Scientist: The target is an AraC family transcriptional regulator from Pseudomonadaceae, and the binder is a nanobody.

Target: MNQPYQLQYTYGFARMALRDQVVFKSIVGLLSGRTLASWAYVEGPADLLVEGEEGAPRVQLRTAEGEPLWVHWPLRASEVFDCLERAARAIGQRPAQSAGEALRLKHWPAASLLNGDHRYVRLATLLCARTMSLDELCERSGVPRHVAESFVRLMASHEMFQPAEALPAPAEQQAAAPVGLLARIRRSLGLGGASEAGR

Starting nanobody, numbered sequentially along the chain: QVKLQESGGGLVQPGESLTLSCAVSVRGFSSYHLGWYRQAPGKQREMVASIDPDGETYYLDSVKGRFTVSRDNTKNTVKLQMNSLKPEDTAIYYCNAFRLIGDDIESYWGQGTQVTVSS

Co-folded model of the target and the binder:
Amino acid sequence: MNQPYQLQYTYGFARMALRDQVVFKSIVGLLSGRTLASWAYVEGPADLLVEGEEGAPRVQLRTAEGEPLWVHWPLRASEVFDCLERAARAIGQRPAQSAGEALRLKHWPAASLLNGDHRYVRLATLLCARTMSLDELCERSGVPRHVAESFVRLMASHEMFQPAEALPAPAEQQAAAPVGLLARIRRSLGLGGASEAGR
Amino acid sequence: QVKLQESGGGLVQPGESLTLSCAVSVRGFSSYHLGWYRQAPGKQREMVASIDPDGETYYLDSVKGRFTVSRDNTKNTVKLQMNSLKPEDTAIYYCNAFRLIGDDIESYWGQGTQVTVSS
């Protein structure tokens, strides 16, 4: 039974015998629904690289974010579980994209991805309406950063963001953004601290 | 008792085909990963093909496109169709069934069947 709306990460193999790959995949399948994230096998680039060359003393699991993780032979579900949990936490601390990178949703997410969470609805509303960075998203939404990061990662894993090449630069859009204009209008009219200082 | 019995091995000429069959006497056959391994003289045993409970198949690169693994959950059998056989396919072929039980792997092997492709 699939666990809908978990964070989705990917894994792949390097220098690992076919039998060991099959065993590893079966362990991941056994752990389905019990791990922090769901894990899908892919060929090519993946969030987690699993390497267990014949003759090596251990199986190595690597992410870009964390220290290498190790599973001893023979493969055991308990050790793989611990490594998948640690890998998921390391990936979860990854910035959703490069710092300052512009984010814009292609369209409104499926209701299943929002999972009835009002915080996700708020984040989706903002990112459908305008392009912004993760920092700006956190500021505008008032949602805790770890929640916003989880949402962005979930959307990225489902290919919900417009390509960065197709978006205006955040600084240029932000400089022309309504915040600057509206803030200047309100604050210059009321900011004339004379009316506040006239207390 | 879990028993695995291979059949279908033999002597063939290069380019010919063979079908290996394995009868698996086990409760819950549909929950097992099934596979075929081979061991040539002086070499380590290697997995050649595997089919999981969902029917997904995996193949050693050197046999991909020539070999096809299949399972029949009503007859408790796994088969390996071997086409375009080459002398380097000469080996003892073993049937294997495994599943995960708690933290361990429960695995059972057949006795093997010889496949010889004359050079």
């Amino acid at each position: 039974m699939n666990q809908p709306y978990q964070l989705q990460y990917t894994y792949g193999f390097a220098r690992m015998a076919l039998r060991d790959q099959v065993v590893f995949k079966s362990i991941v399948g056994l752990l389905s629904g019990r791990t922090l994230a769901s894990w899908a096998y892919v060929e090519g680039p993946a969030d987690l690289l699993v390497e267990g060359e014949e003759g090596a003393p251990r199986v190595q699991l690597r992410t870009a974010e964390g220290e290498p993780l190790w599973v001893h032979w023979p493969l055991r579900a308990s050790e793989v579980f611990d490594c998948l949990e640690r890998a998921a936490r390391a990936i979860g601390q990854r910035p959703a994209q490069s710092a300052g990178e512009a984010l814009r949703l292609k369209h409104w997410p499926a209701a299943s991805l929002l999972n009835g969470d009002h915080r996700y609805v708020r984040l989706a509303t903002l990112l459908c309406a305008r392009t912004m960075s993760l920092d700006e998203l956190c500021e505008r939404s008032g949602v805790p950063r770890h929640v916003a990061e989880s949402f962005v990662r979930l959307m990225a894993s489902h290919e919900m963001f417009q390509p960065a090449e197709a978006l205006p630069a955040p600084a240029e859009q932000q400089a022309a953004a309504p915040v600057g204009l509206l803030a200047r209008i309100r604050r210059s009219l009321g900011l004339g601290g004379a009316s506040e200082a006239g207390r | 008792q879990v028993k695995l019995q291979e059949s279908g091995g033999g002597l063939v000429q290069p380019g010919e085909s063979l079908t290996l069959s394995c009868a698996v006497s086990v409760r819950g056959f549909s929950s097992y990963h099934l596979g075929w391994y081979r061991q040539a003289p002086g070499k380590q045993r290697e997995m050649v093909a595997s089919i999981d409970p969902d029917g997904e198949t995996y193949y050693l690169d050197s046999v991909k496109g020539r070999f096809t693994v299949s399972r029949d959950n009503t007859k408790n059998t796994v088969k390996l169709q071997m086409n375009s056989l080459k002398p380097e396919d000469t080996a003892i072929y073993y049937c294997n069934a495994f599943r995960l039980i708690g933290d361990d792997i429960e695995s059972y092997w057949g006795q093997g069947t010889q496949v010889t492709v004359s050079s």

The structures and the binding effects alike are computed, not measured, so however plausible they look, they remain predictions. What does H33V do, in CDR1 of the nanobody?

Colleague: It ranks better, so V33 is carried forward. The binder's H33 rests against S26 of the target, while V33 makes only slight contact with V22 and S26. The contacts therefore don't explain the gain.

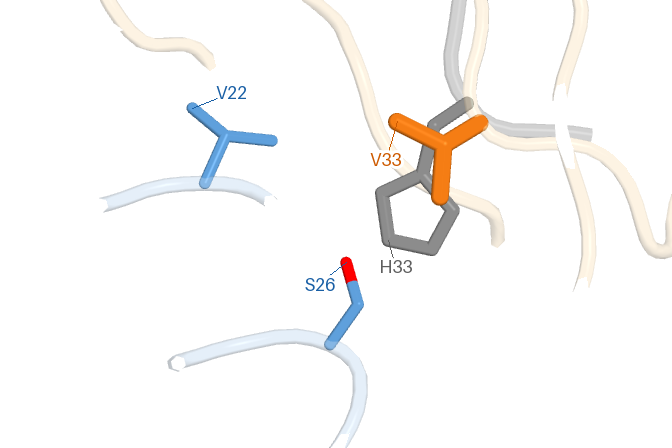
H33V, with the old side chain in gray, the new one in orange and target residues V22 and S26 in blue. Only one of the repeated predictions is pictured each time, with dashes for its possible hydrogen bonds; the text counts only contacts that most of the models share.

Scientist: Next is L100I, in the nanobody's CDR3, on top of V33.

Colleague: Computed binding goes up, and I100 joins the best design so far. Both side chains sit against the target's I27 and L30. They are nonpolar and equal in size, differing only in where they branch, so the contacts leave the improvement unexplained.

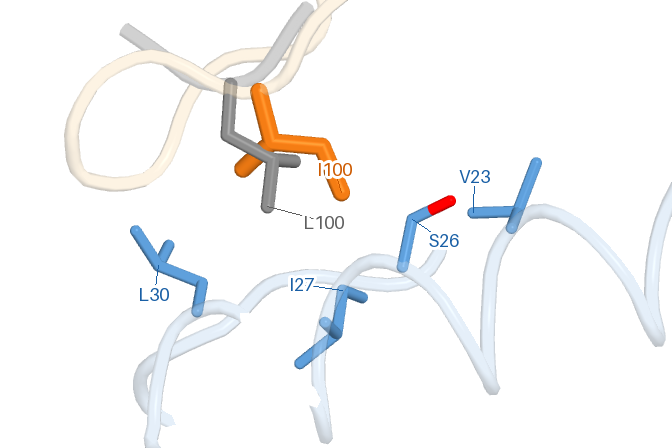
L100I beside target residues V23, S26, I27 and L30.

Scientist: What about I105F, also in CDR3?

Colleague: This design is far less likely to bind, by the model, so I105 stays. The isoleucine only grazes V23 and L75 of the target. With F105, the model finds no placement it trusts, so there are no new contacts to read. The larger, rigid ring may simply be too bulky here.

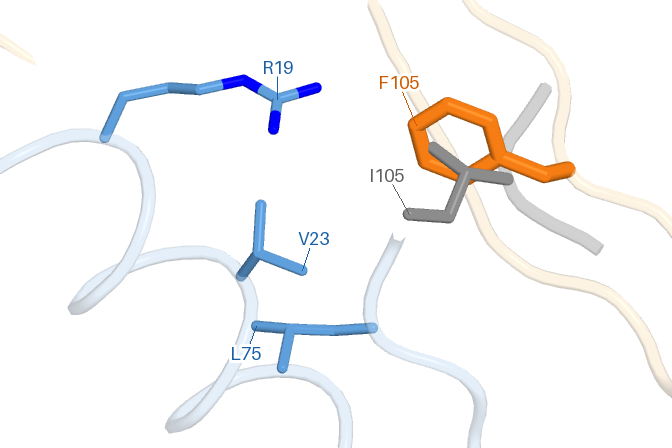
I105F, laid onto the earlier design's pose, near target residues R19, V23 and L75.

Scientist: And an aromatic ring at the other CDR3 isoleucine, I100F?

Colleague: It ranks about level with the best design so far, and I100 is kept. F100 still lies against the target's I27 and L30 and adds V23. One nonpolar side chain replaces another on a nonpolar patch, which probably explains why so little changes, though the extra contact brings no predicted benefit.

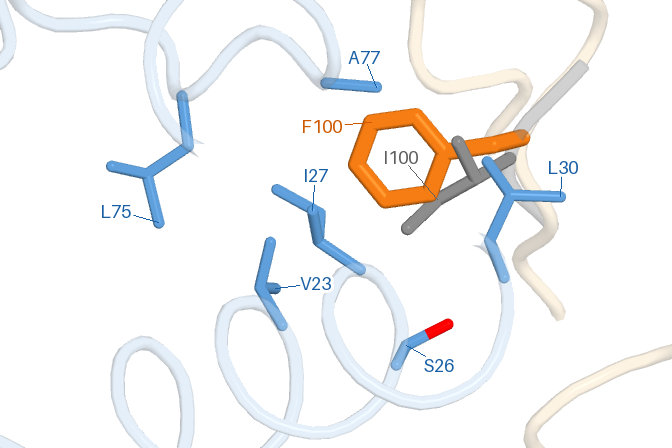
I100F with target residues V23, S26, I27, L30, L75 and A77.

Scientist: S50F moves to CDR2. How does it fare?

Colleague: Much worse in the ranking, so the mutation is dropped. S50 lightly touches the target's V22, whereas F50 holds no lasting contact with the target at all. A likely reading is that a small side chain fits here and a large ring does not.

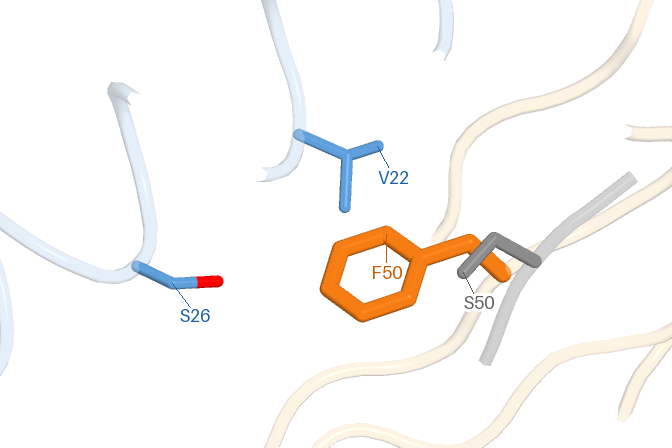
S50F near target residues V22 and S26.

Scientist: F98Y, in CDR3, adds just a hydroxyl to the ring. What happens?

Colleague: Computed binding drops sharply, and F98 remains. The phenylalanine sits against V22, V23 and S26 of the target. For Y98 the model offers no dependable pose. Perhaps the added polar group is poorly tolerated beside the two valines.

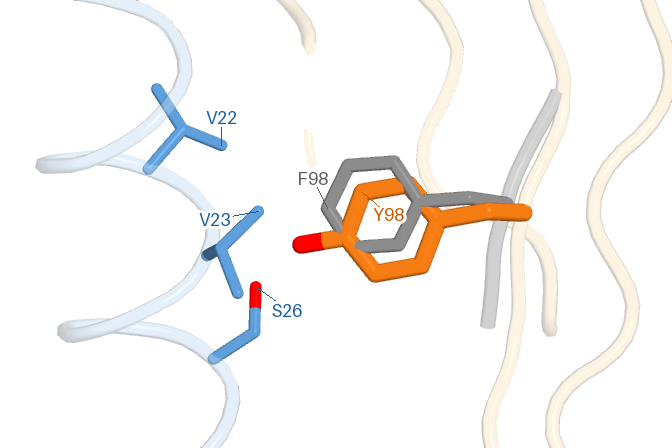
F98Y, laid onto the earlier design's pose, with target residues V22, V23 and S26.

Scientist: Now D103G, further along CDR3.

Colleague: That design is far less likely to bind, by the model, and D103 stays. The aspartate's side chain hydrogen-bonds to S78 and to the backbone of A77 and S78 on the target, and it also lies against R76. Glycine has no side chain to do any of this, which may be why the predicted pose is no longer reliable.

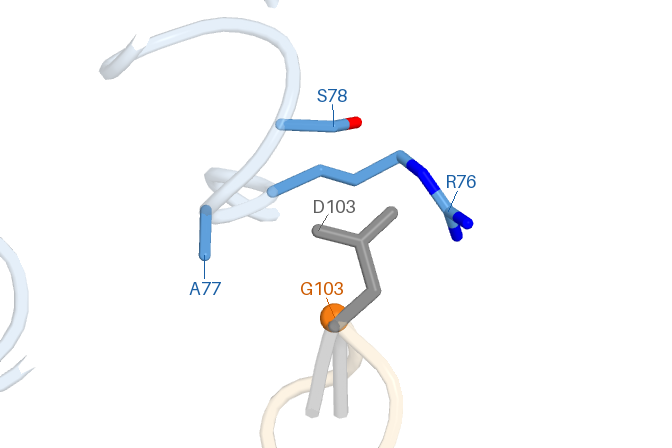
D103G at target residues R76, A77 and S78.

Scientist: I100D puts a charge where the isoleucine was. Result?

Colleague: It ranks far worse, and I100 is retained. The isoleucine's contacts with the target's I27 and L30 have no trustworthy replacement, because the model can't place this variant with confidence. A charged group is probably a poor match for such nonpolar neighbors.

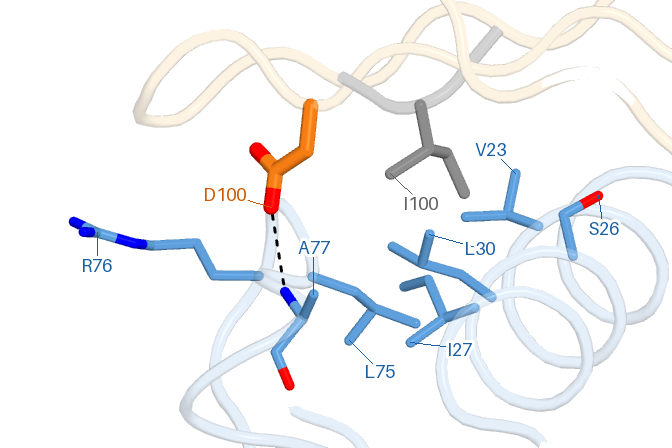
I100D with target residues V23, S26, I27, L30, L75, R76 and A77.

Scientist: In CDR2, what does Y58F do by removing a hydroxyl?

Colleague: Computed binding falls a long way, so Y58 is kept. Yet both rings rest on the same target residues, V22 and K25. The contacts don't account for the loss; at most, they leave room for the hydroxyl to matter in some way they don't show.

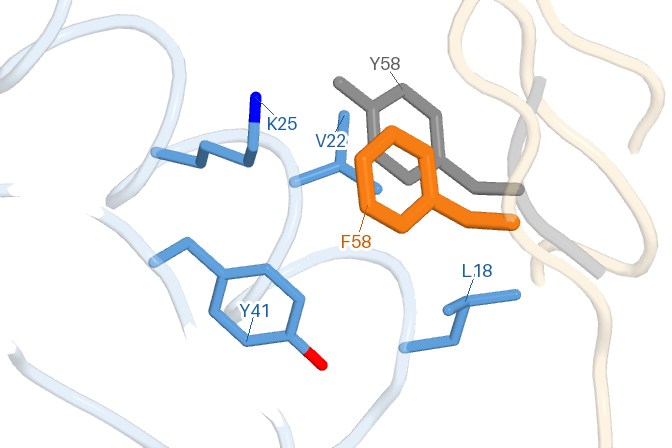
Y58F beside target residues L18, V22, K25 and Y41.

Scientist: Y58D/S107E changes CDR2 and CDR3 together. Where does that land?

Colleague: It ranks better, and both mutations go into the best design so far. D58 keeps contact with the target's V22 and forms a salt bridge with K25, which Y58 only packed against. S107 had no steady contact, while E107 forms a salt bridge with the target's R19. The binder's framework residue Y37 also gains a hydrogen bond to R19. Two acidic groups facing two basic ones is a reasonable explanation, but this design can't divide the credit between them.

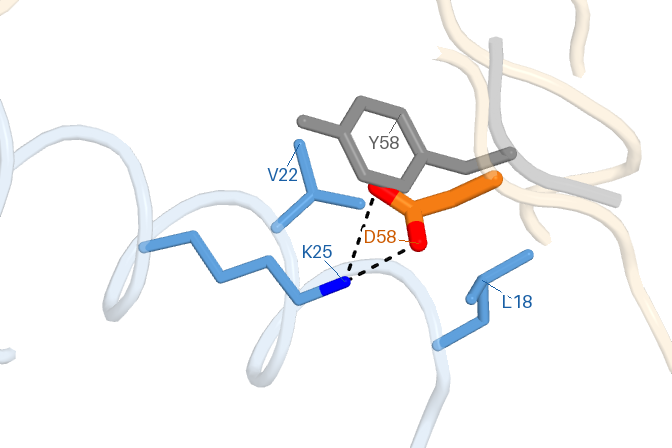
Y58D, from the paired design, with target residues L18, V22 and K25.

Scientist: With those in place, what about D58W?

Colleague: Less likely to bind, by the model, so D58 stays. W58 touches more of the target, reaching L18, V22 and K25, but gives up its own salt bridge with K25. The binder's D52 picks one up instead. A large, mostly nonpolar ring may suit this spot less than a small polar group does.

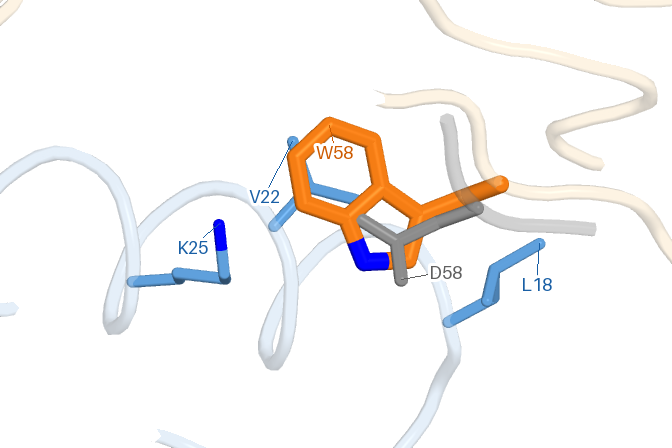
D58W with target residues L18, V22 and K25.

Scientist: F98I swaps the CDR3 ring for a smaller nonpolar side chain. Better or worse?

Colleague: Worse, so F98 is retained. Its contacts with the target's V22, V23 and S26 shrink to a light touch on V23. The binder's D104 gains a salt bridge with R76, but that doesn't rescue the ranking. Isoleucine probably fills less of the space that the ring occupies.

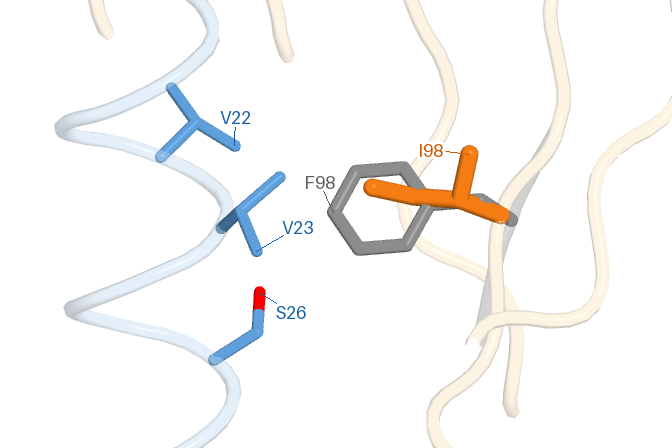
F98I beside target residues V22, V23 and S26.

Scientist: D58E/I105M is another pair, in CDR2 and CDR3.

Colleague: Computed binding is essentially unchanged, and neither mutation is adopted. E58 keeps the contact with the target's V22 and the salt bridge with K25, as expected when one acid replaces another. M105 sits more firmly on V23 than I105 does, while I100 loses its contact with S26. Any separate effects can't be told apart.

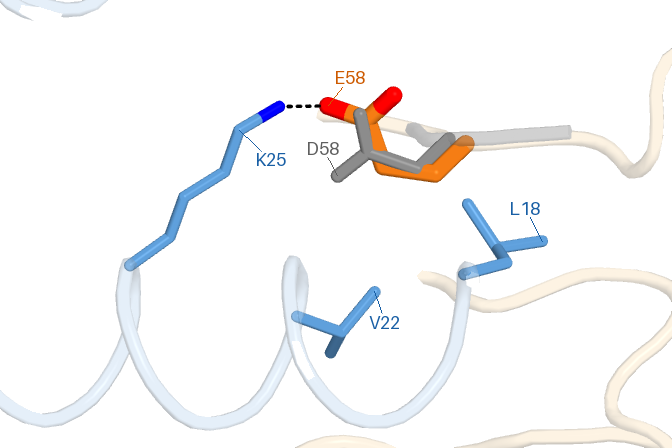
D58E, from the paired design, with target residues L18, V22 and K25.

Scientist: And D103S/E107R, both in CDR3?

Colleague: It ranks far worse, and D103 and E107 both stay. The model gives no reliable pose, so the aspartate's hydrogen bonds to A77 and S78 and the glutamate's salt bridge with R19 have no dependable substitutes. R107 would bring a positive charge toward the target's R19, a plausible source of trouble, but the two mutations aren't separated.

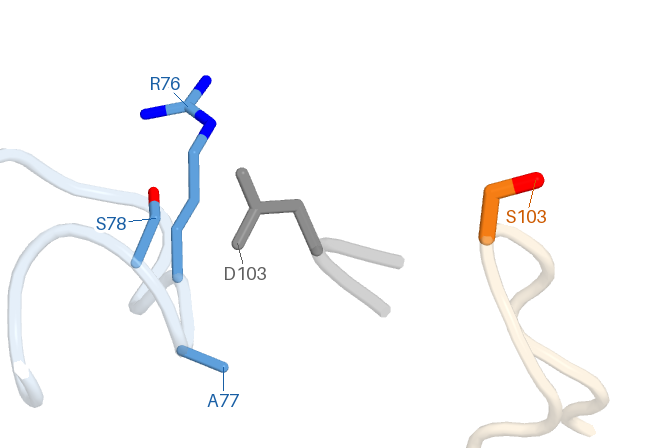
D103S, from the paired design, laid onto the earlier design's pose at target residues R76, A77 and S78.

Scientist: D103Y/I105K, again within CDR3?

Colleague: Far less likely to bind, by the model, so both original residues remain. Again there is no pose to rely on. D103's hydrogen bonds are in doubt, and so is the light contact of I105 with the target's R19 and V23. A lysine near R19 sets two positive charges close together, which may contribute, though the pair hides each mutation's share.

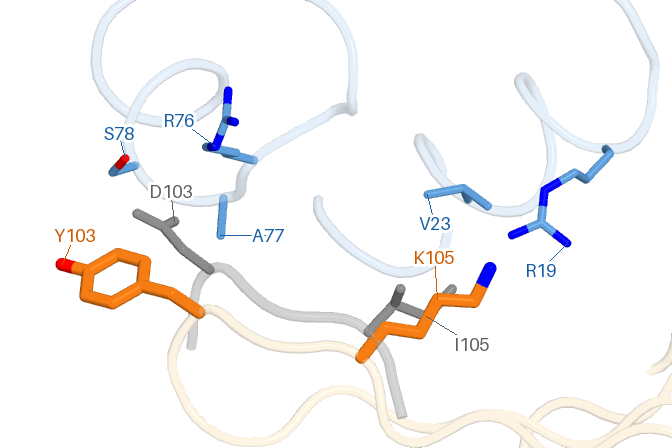
D103Y/I105K, laid onto the earlier design's pose, with target residues R19, V23, R76, A77 and S78.

Scientist: F98L/D103L places leucine at two CDR3 positions. How does it rank?

Colleague: Much worse, and neither is kept. L98 only brushes the target's R19 and V23, and L103 only brushes R76 and S78, with the hydrogen bonds to A77 and S78 gone. Leucine's nonpolar side chain can't make such bonds, a likely part of the loss, but the shares of the two mutations remain unknown.

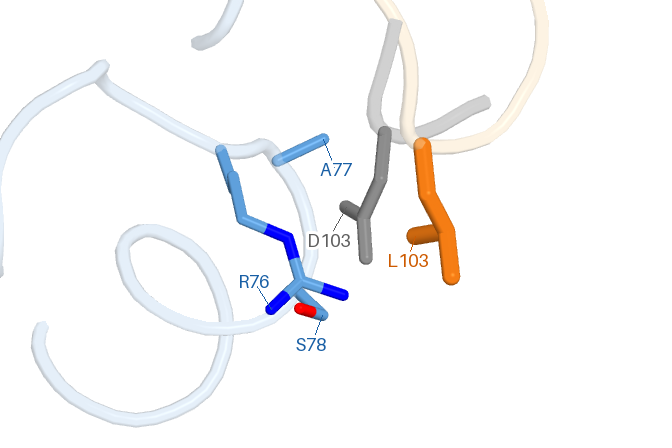
D103L, from the paired design, at target residues R76, A77 and S78.

Scientist: I105E offers an acid near R19. Does that help?

Colleague: No, computed binding falls steeply, and I105 stays. E105 does form a salt bridge with the target's R19, but the light touch on V23 disappears and I100 loses its contact with S26. E107 already pairs with R19, so a second acid may add little there. The size of the drop isn't explained by the contacts.

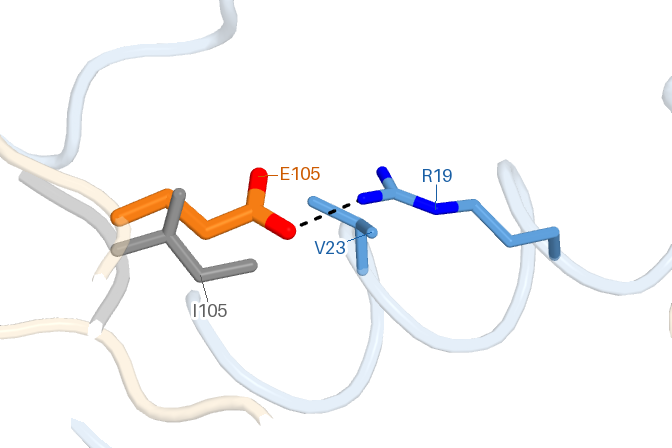
I105E with target residues R19 and V23.

Scientist: What about D58S, in CDR2?

Colleague: It ranks about the same, so D58 is left in place. S58 makes only slight contact with the target's L18, V22 and K25, and the salt bridge with K25 is lost. That suggests this salt bridge adds little to the predicted binding.

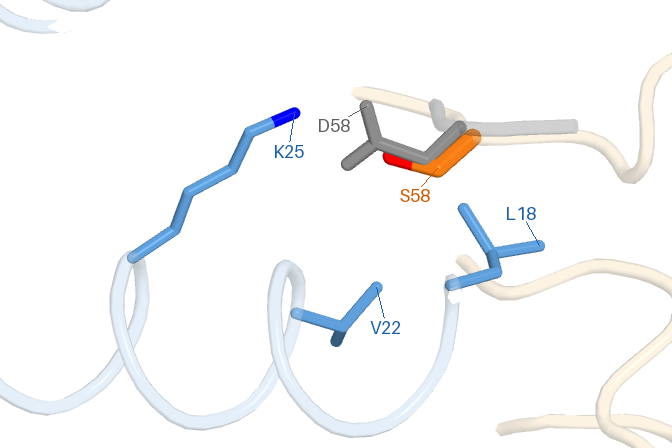
D58S beside target residues L18, V22 and K25.

Scientist: Which design stands as the overall best?

Colleague: The one carrying H33V, L100I, Y58D and S107E, which ranks far better than the starting nanobody.

Best design: QVKLQESGGGLVQPGESLTLSCAVSVRGFSSYVLGWYRQAPGKQREMVASIDPDGETDYLDSVKGRFTVSRDNTKNTVKLQMNSLKPEDTAIYYCNAFRIIGDDIEEYWGQGTQVTVSS

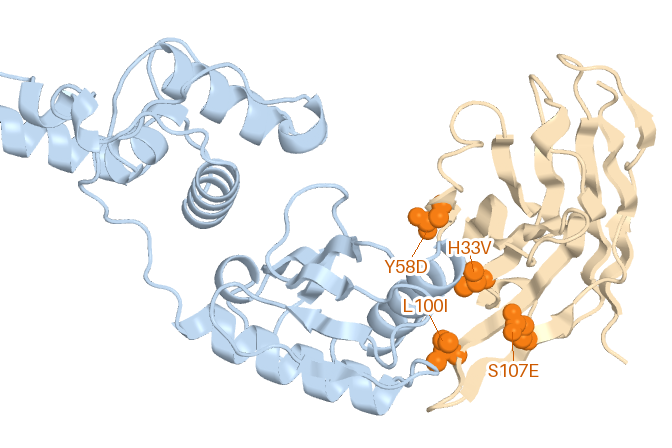
The whole complex, with the target in pale blue, the binder in pale orange and the side chains that differ from the start as orange spheres.

Scientist: So what does this target want from a binder?

Colleague: The predictions favor a nonpolar CDR3 core. Position 98 wants phenylalanine against V22, V23 and S26: tyrosine and isoleucine each rank lower. Position 100 wants a nonpolar side chain against I27 and L30; isoleucine ranks above leucine, phenylalanine matches it, and aspartate fares badly.

Beside that core, D103 looks hard to replace. Its side chain hydrogen-bonds at A77 and S78, and glycine alone costs a great deal. Serine, tyrosine and leucine also appear in poor designs, though always alongside another mutation.

At the basic edge, position 58 favors a small polar or acidic side chain near K25 over phenylalanine or tryptophan, and the salt bridge itself seems optional. E107 pairs with R19, but its benefit was never separated from that of D58.

Two spots call for restraint. Position 50 favors small serine over phenylalanine. Position 105 favors isoleucine over phenylalanine or glutamate, and methionine is tolerated in a paired design. Valine is preferred to histidine at position 33, for reasons the contacts don't reveal. Y37 and M47 also touch the R19 side of the target, but no replacement was tried at either.

The broader lesson is that more contacts, or one more salt bridge, don't guarantee a better predicted binder: W58 and E105 both show that.